User: Which surface does this nanobody cover on its target, a GntR family transcriptional regulator from Paenibacillus aquistagni?

Target: MFVPIQVDENSTEPMYAQIENQLRALILSGRVETGTLLPSIREFASQLQCSIITVRRVYQDLENEGLLRTKQGTGTFVAEVEQGEKDQYREKAVEDALRIAVQAALQMKLRKQEFKELVDRVIQENWSDEGGGER

Starting nanobody: QVQLQESGGGLVQPGGSLRLSCIASGRTSRIQLMGWFRQVPGKERTFVSGIDLDIGQPYYVNSVKGRFTISRDRAKNTVYLQMNSLKPEDTAVYYCAAQEYGSSDVYWGQGTQVTVSS

Modelled complex:
Amino acid sequence: MFVPIQVDENSTEPMYAQIENQLRALILSGRVETGTLLPSIREFASQLQCSIITVRRVYQDLENEGLLRTKQGTGTFVAEVEQGEKDQYREKAVEDALRIAVQAALQMKLRKQEFKELVDRVIQENWSDEGGGER
Amino acid sequence: QVQLQESGGGLVQPGGSLRLSCIASGRTSRIQLMGWFRQVPGKERTFVSGIDLDIGQPYYVNSVKGRFTISRDRAKNTVYLQMNSLKPEDTAVYYCAAQEYGSSDVYWGQGTQVTVSS
């Protein structure tokens, strides 16, 4: 298995935090599903070109948060997470992005109706069944 | 039952460029991730680059960042790897890889040889 995570060695954010935050988002958004077997610590460290210690910390932290579960002799899996928790995370993530967009609109002195029309246009241009796939 | 077909490998001088392509066929509607691995004889396959087909987010092993660019055509279930500033250490067999939603299993192509030699 390979996981869609990008590490930036030049970031001020610690490497474990970069990986951990991206993996948490993938789990809570449903991009990596409940029960998925994750790569071994060695395999994942090789993919990311980071230390085994870094990956071990990521797996330990996410297991402590209830997002991962380790079965001895088998490996580390995505734990069952309540749908309400996933829904809250997804709503919060979208809401935070919208707050940023509203602040940008206010800074540029858009009227409320102008902003709503812009939002409708952006949705129309980007929201399609083909772009979204089946999830 | 996904089949992957790579193309675009070859021989190139150091500093040169190549573009790899991979077309997925069969039951492709569930493919979430596509990417490239490479293998030098006697060593394990190692990750090079990948892309999420839905959102188009690319990711790279650090040794190729800035030199390689992955892109996709979701409608054709095709990914491309533009390889610039090629170095002798990039010499390998390049394998296309695909992964479905909710699966830890990886589909593999047959591989295409890339040789960087003066």

Reply: It covers the target's N-terminal stretch and neighbouring loop and helix residues. Structures and outcomes here are computed rather than measured, with each effect coming from a comparison of predicted interfaces. Numbering runs sequentially along each chain, without an antibody scheme.

The binder's L33, F37, Q99 and V106 gather around target F2, while its Y59 lies along target P4, I5 and Q6. Binder D52 and D54 form salt bridges with target R31.

User: What does the first trial, P58L in CDR2, do?

Reply: P58L is predicted to diminish binding. Proline and leucine both only graze target Q6, so the larger side chain gains nothing, and binder S104 loses its packing against target L37. The starting design remains the parent, the best so far, on which the next trial builds.

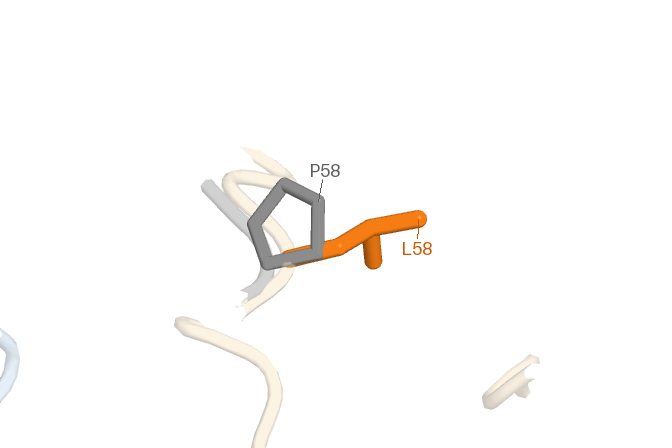
P58L has no target residue near enough to draw; close-ups show old side chains in gray, new ones in orange and target residues in blue. Only one of the repeated predictions is pictured each time, with dashes for its possible hydrogen bonds; a bond that most other predictions lack is treated as absent in the text.

User: How about G35D+G102E, in CDR1 and CDR3?

Reply: Predicted affinity falls sharply, and no reliable complex emerges. In the parent, G35 skims target F2 and G102 skims target E33 and T36. A carboxylate beside an aromatic ring, or near another acid, could be unfavorable, but either replacement might be responsible.

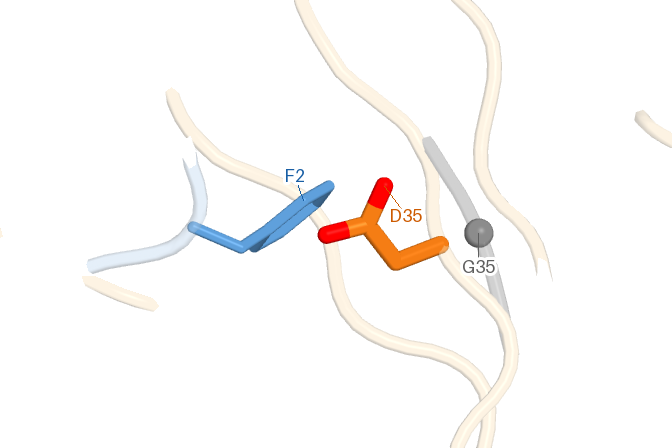
G35D beside target F2, with the variant laid onto the parent's pose.

User: And L33I+D54Y, in CDR1 and CDR2?

Reply: This pair is predicted to diminish binding greatly, leaving the pose uncertain. Binder L33 packs against target F2 and P4, and isoleucine branches closer to the backbone, which may spoil that fit. Tyrosine also removes the charge that D54 offers target R31. The parent stays.

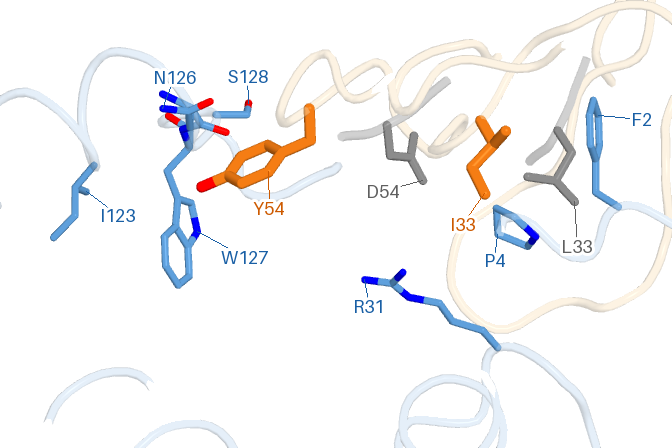
L33I+D54Y with target residues including F2, P4 and R31.

User: What happens with S103D+V106P in CDR3?

Reply: Predicted affinity rises, and this becomes the parent. Neither serine nor aspartate at 103 holds a steady target contact. Proline at 106 keeps valine's packing on target M1 but loses F2, while binder S104 trades packing on M1 for a hydrogen bond to the backbone of target L37. Proline may stiffen the loop helpfully, though its share cannot be separated from the aspartate's.

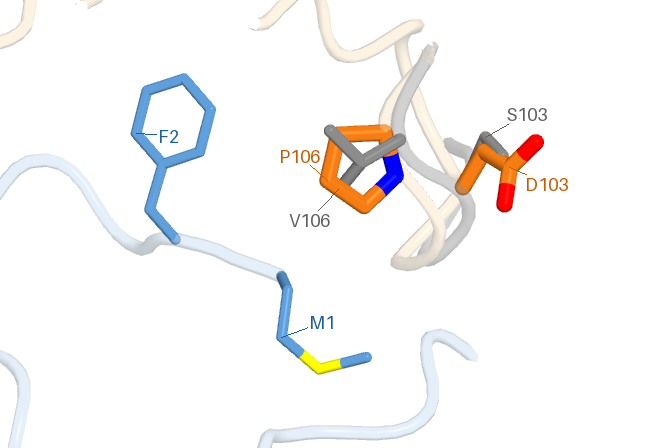
S103D+V106P with target M1 and F2.

User: What about I31D in the binder's CDR1?

Reply: With I31D, predicted affinity falls, so it is dropped. Neither side chain touches the target consistently, suggesting an indirect effect. Binder D54 regains a salt bridge to target R31 and binder Y101 packs against target P4, but hydrogen bonds from binder Q32 and S104 to the backbones of target R31 and L37 disappear.

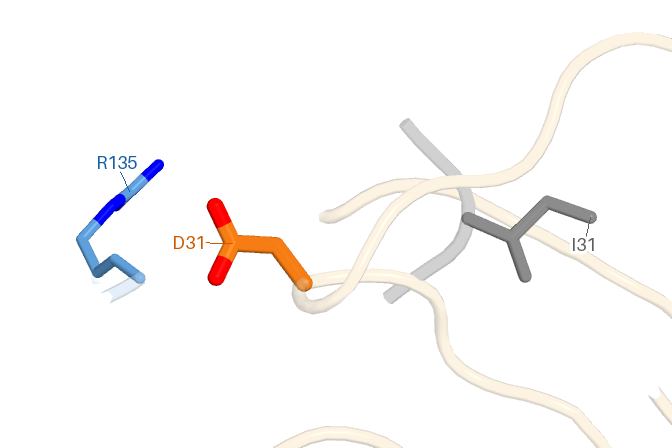
I31D near target R135, with the parent laid onto the new pose.

User: How does Q57F+P58A fare in CDR2?

Reply: It is predicted to boost binding, and both replacements carry forward. Glutamine at 57 only brushes target R31, whereas phenylalanine rests on target P4, a natural partner for an aromatic face. Alanine, like proline, hardly reaches target Q6. Elsewhere, binder K65, S104 and P106 gain packing on target Q6, M1 and F2 respectively. The new ring is a plausible cause, but alanine may contribute.

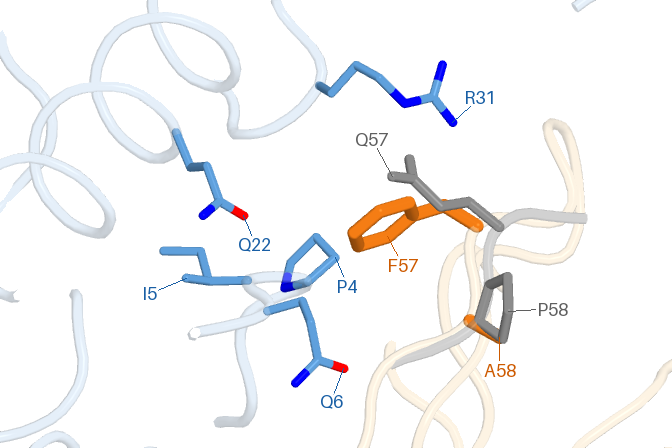
Q57F+P58A with target P4, I5, Q6, Q22 and R31.

User: What comes of L33I+Q99I, in CDR1 and CDR3?

Reply: Predicted affinity falls steeply, with no dependable binding arrangement. Binder Q99 packs against target M1 and F2 and hydrogen-bonds to the F2 backbone, a bond that isoleucine's side chain cannot make. L33's fit against target F2 and P4 is altered too, so the cause is unresolved.

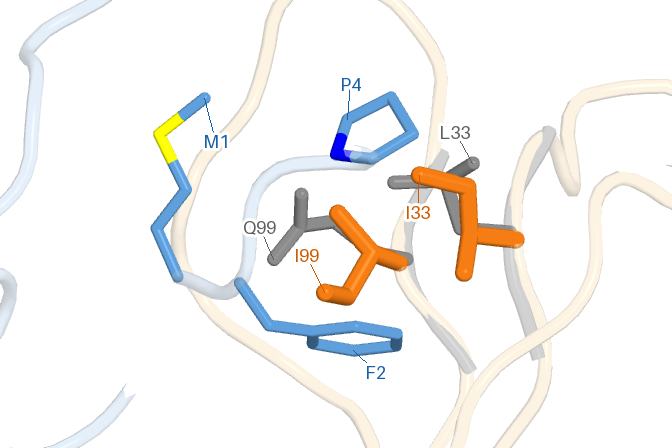
L33I+Q99I with target M1, F2 and P4, the variant laid onto the parent's pose.

User: And Y59F in CDR2?

Reply: Y59F is predicted to boost binding and gives the new parent. Tyrosine lies along the target from F2 through Q6, and phenylalanine keeps those contacts except I5. Only a hydroxyl is removed, which suggests that this largely nonpolar stretch prefers a plain ring to a polar group with no evident partner.

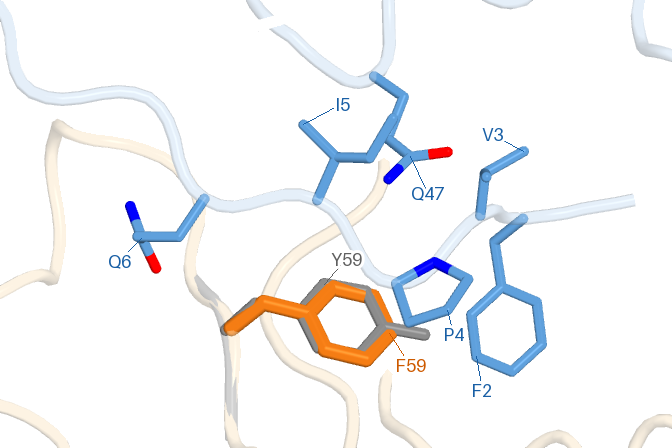
Y59F with target F2 through Q6 and Q47.

User: What does F59V+Y101H, in CDR2 and CDR3, do?

Reply: It brings a large fall in predicted affinity. Valine touches target P4, I5 and Q6 but no longer reaches F2 or V3. Histidine packs against target E33, giving up tyrosine's hydrogen bond to target R31. Although binder D54 gains a salt bridge to R31, binder A97 and P106 lose F2, and S104 loses its backbone bond with M1. The hold on the target's N-terminus appears to loosen.

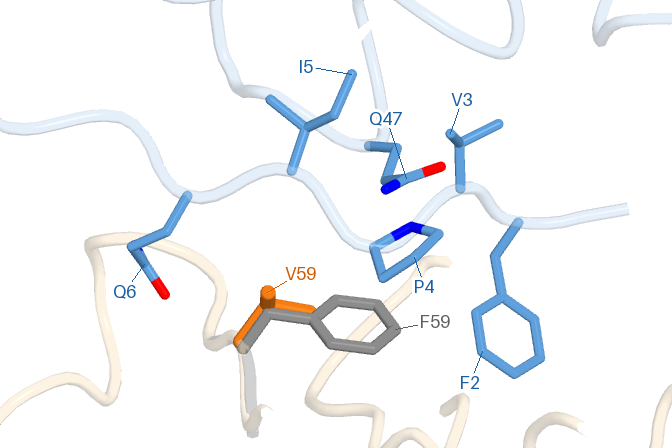
F59V with target F2 through Q6 and Q47.

User: And F59K+Y101I at the same positions?

Reply: These replacements are predicted to diminish binding severely, and no convincing pose results. Lysine brings charge to where the ring covered target F2, V3, P4 and Q6, while isoleucine cannot hydrogen-bond to target R31. Either could matter, and the parent is unchanged.

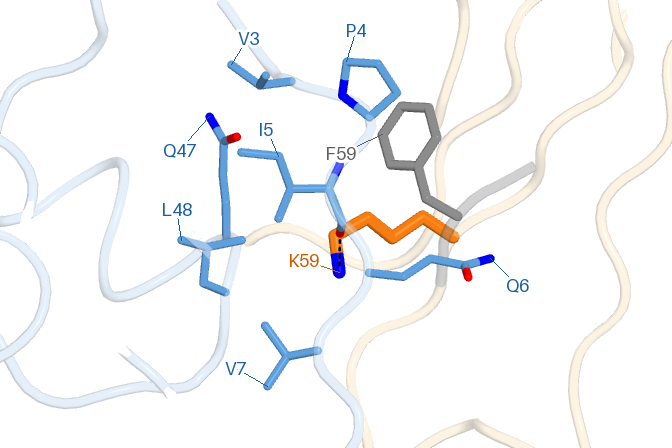
F59K with target V3 through V7, Q47 and L48.

User: How about L33S+A58Q, in CDR1 and CDR2?

Reply: Predicted affinity falls a long way, with the binder's placement unresolved. Small, polar serine probably cannot cover target F2 and P4 as leucine does. Glutamine adds bulk where alanine only grazes target Q6, and may share the blame.

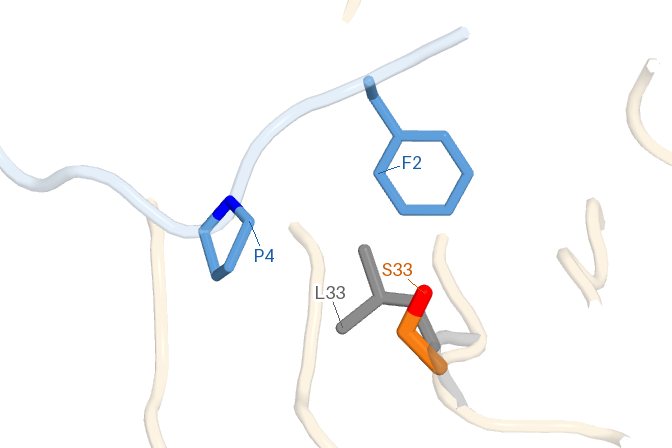
L33S with target F2 and P4, the variant laid onto the parent's pose.

User: What follows from G35I+D54G, also in CDR1 and CDR2?

Reply: The pair is predicted to diminish binding substantially. Isoleucine packs against target F2, which glycine only skims, but binder F59 loses F2 and V3, and binder A97 loses F2. The added bulk may displace better contacts. Glycine at 54 also gives up a faint contact with target R31 and could loosen CDR2.

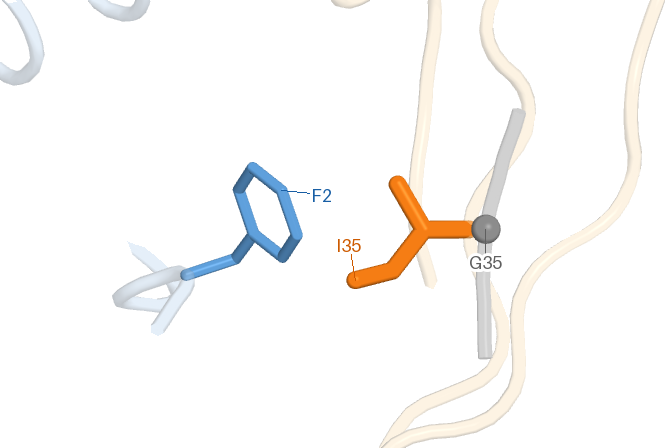
G35I beside target F2.

User: And D52V+F59Y in CDR2?

Reply: Predicted affinity falls, so the parent stands. Valine trades the salt bridge with target R31 for packing on target P4. Binder D54 takes up a bridge to R31, but binder Y101 loses its hydrogen bond there and packs against target E33. Tyrosine at 59 gains target I5 and loses F2. Since it reverses an earlier gain, valine's own cost is unclear.

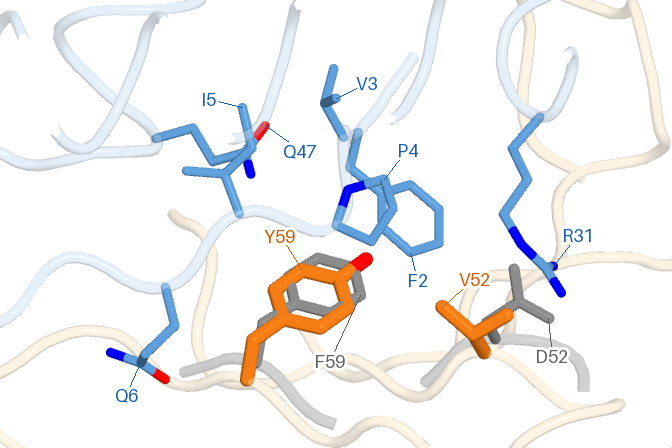
D52V+F59Y with target F2 through Q6, R31 and Q47.

User: What about L33E+D52N, in CDR1 and CDR2?

Reply: Here predicted affinity falls drastically, and no trustworthy pose is found. Glutamate puts charge where leucine meets the nonpolar target F2 and P4, and neutral asparagine cannot keep the salt bridge to target R31. Both are plausible liabilities.

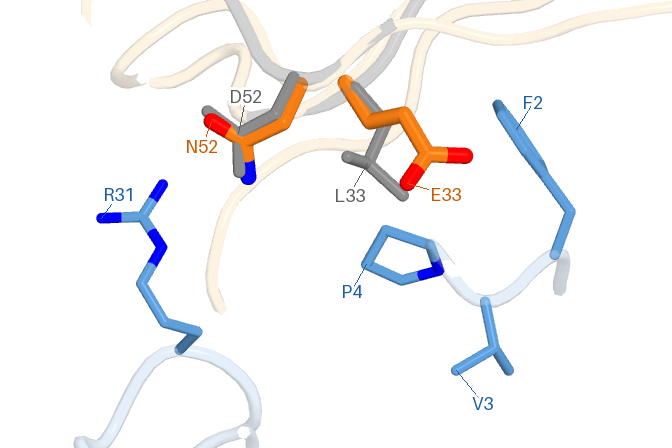
L33E+D52N with target F2, V3, P4 and R31, the variant laid onto the parent's pose.

User: How does F57L+A58V in CDR2 compare?

Reply: It is predicted to diminish binding markedly. Leucine scarcely reaches target P4, where phenylalanine packed, and valine, like alanine, only brushes target Q6. Losing the ring may explain it, although branching at 58 could also strain the loop.

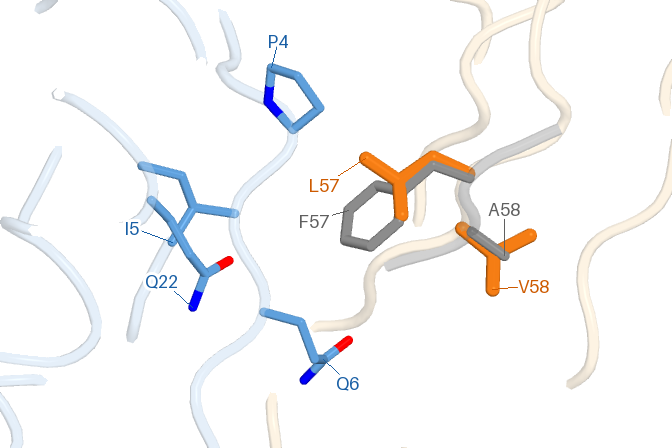
F57L+A58V with target P4, I5, Q6 and Q22.

User: Which design is best overall, and what does this target want?

Reply: The best carries Q57F+P58A+Y59F+S103D+V106P, with a confidently modelled interface and predicted affinity far above the start.

Final nanobody: QVQLQESGGGLVQPGGSLRLSCIASGRTSRIQLMGWFRQVPGKERTFVSGIDLDIGFAFYVNSVKGRFTISRDRAKNTVYLQMNSLKPEDTAVYYCAAQEYGDSDPYWGQGTQVTVSS

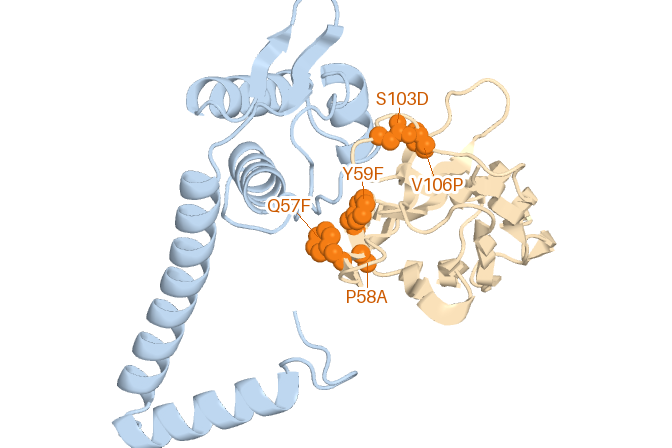
The final complex, with the target pale blue, the binder pale orange and side chains that differ from the start as orange spheres.

The predictions favor close nonpolar packing around target M1, F2 and P4: phenylalanines at binder 57 and 59, leucine at 33 and proline at 106, supported by framework F37 and F47. They favor keeping the polar anchors too: binder Q99 and S104 bond to the target's N-terminal backbone, while Q32, D52 and Y101 engage target R31. At the edges, binder E44 pairs with target R42, and N62 with target E9.

They favor small residues at binder 35 and 58, and disfavor aspartate at 31, charge beside target F2, and losing the rings at 57, 59 or 101. Every replacement of L33 fares badly, though always alongside another. Because most trials pair replacements, the clearest single preference is phenylalanine over tyrosine at 59.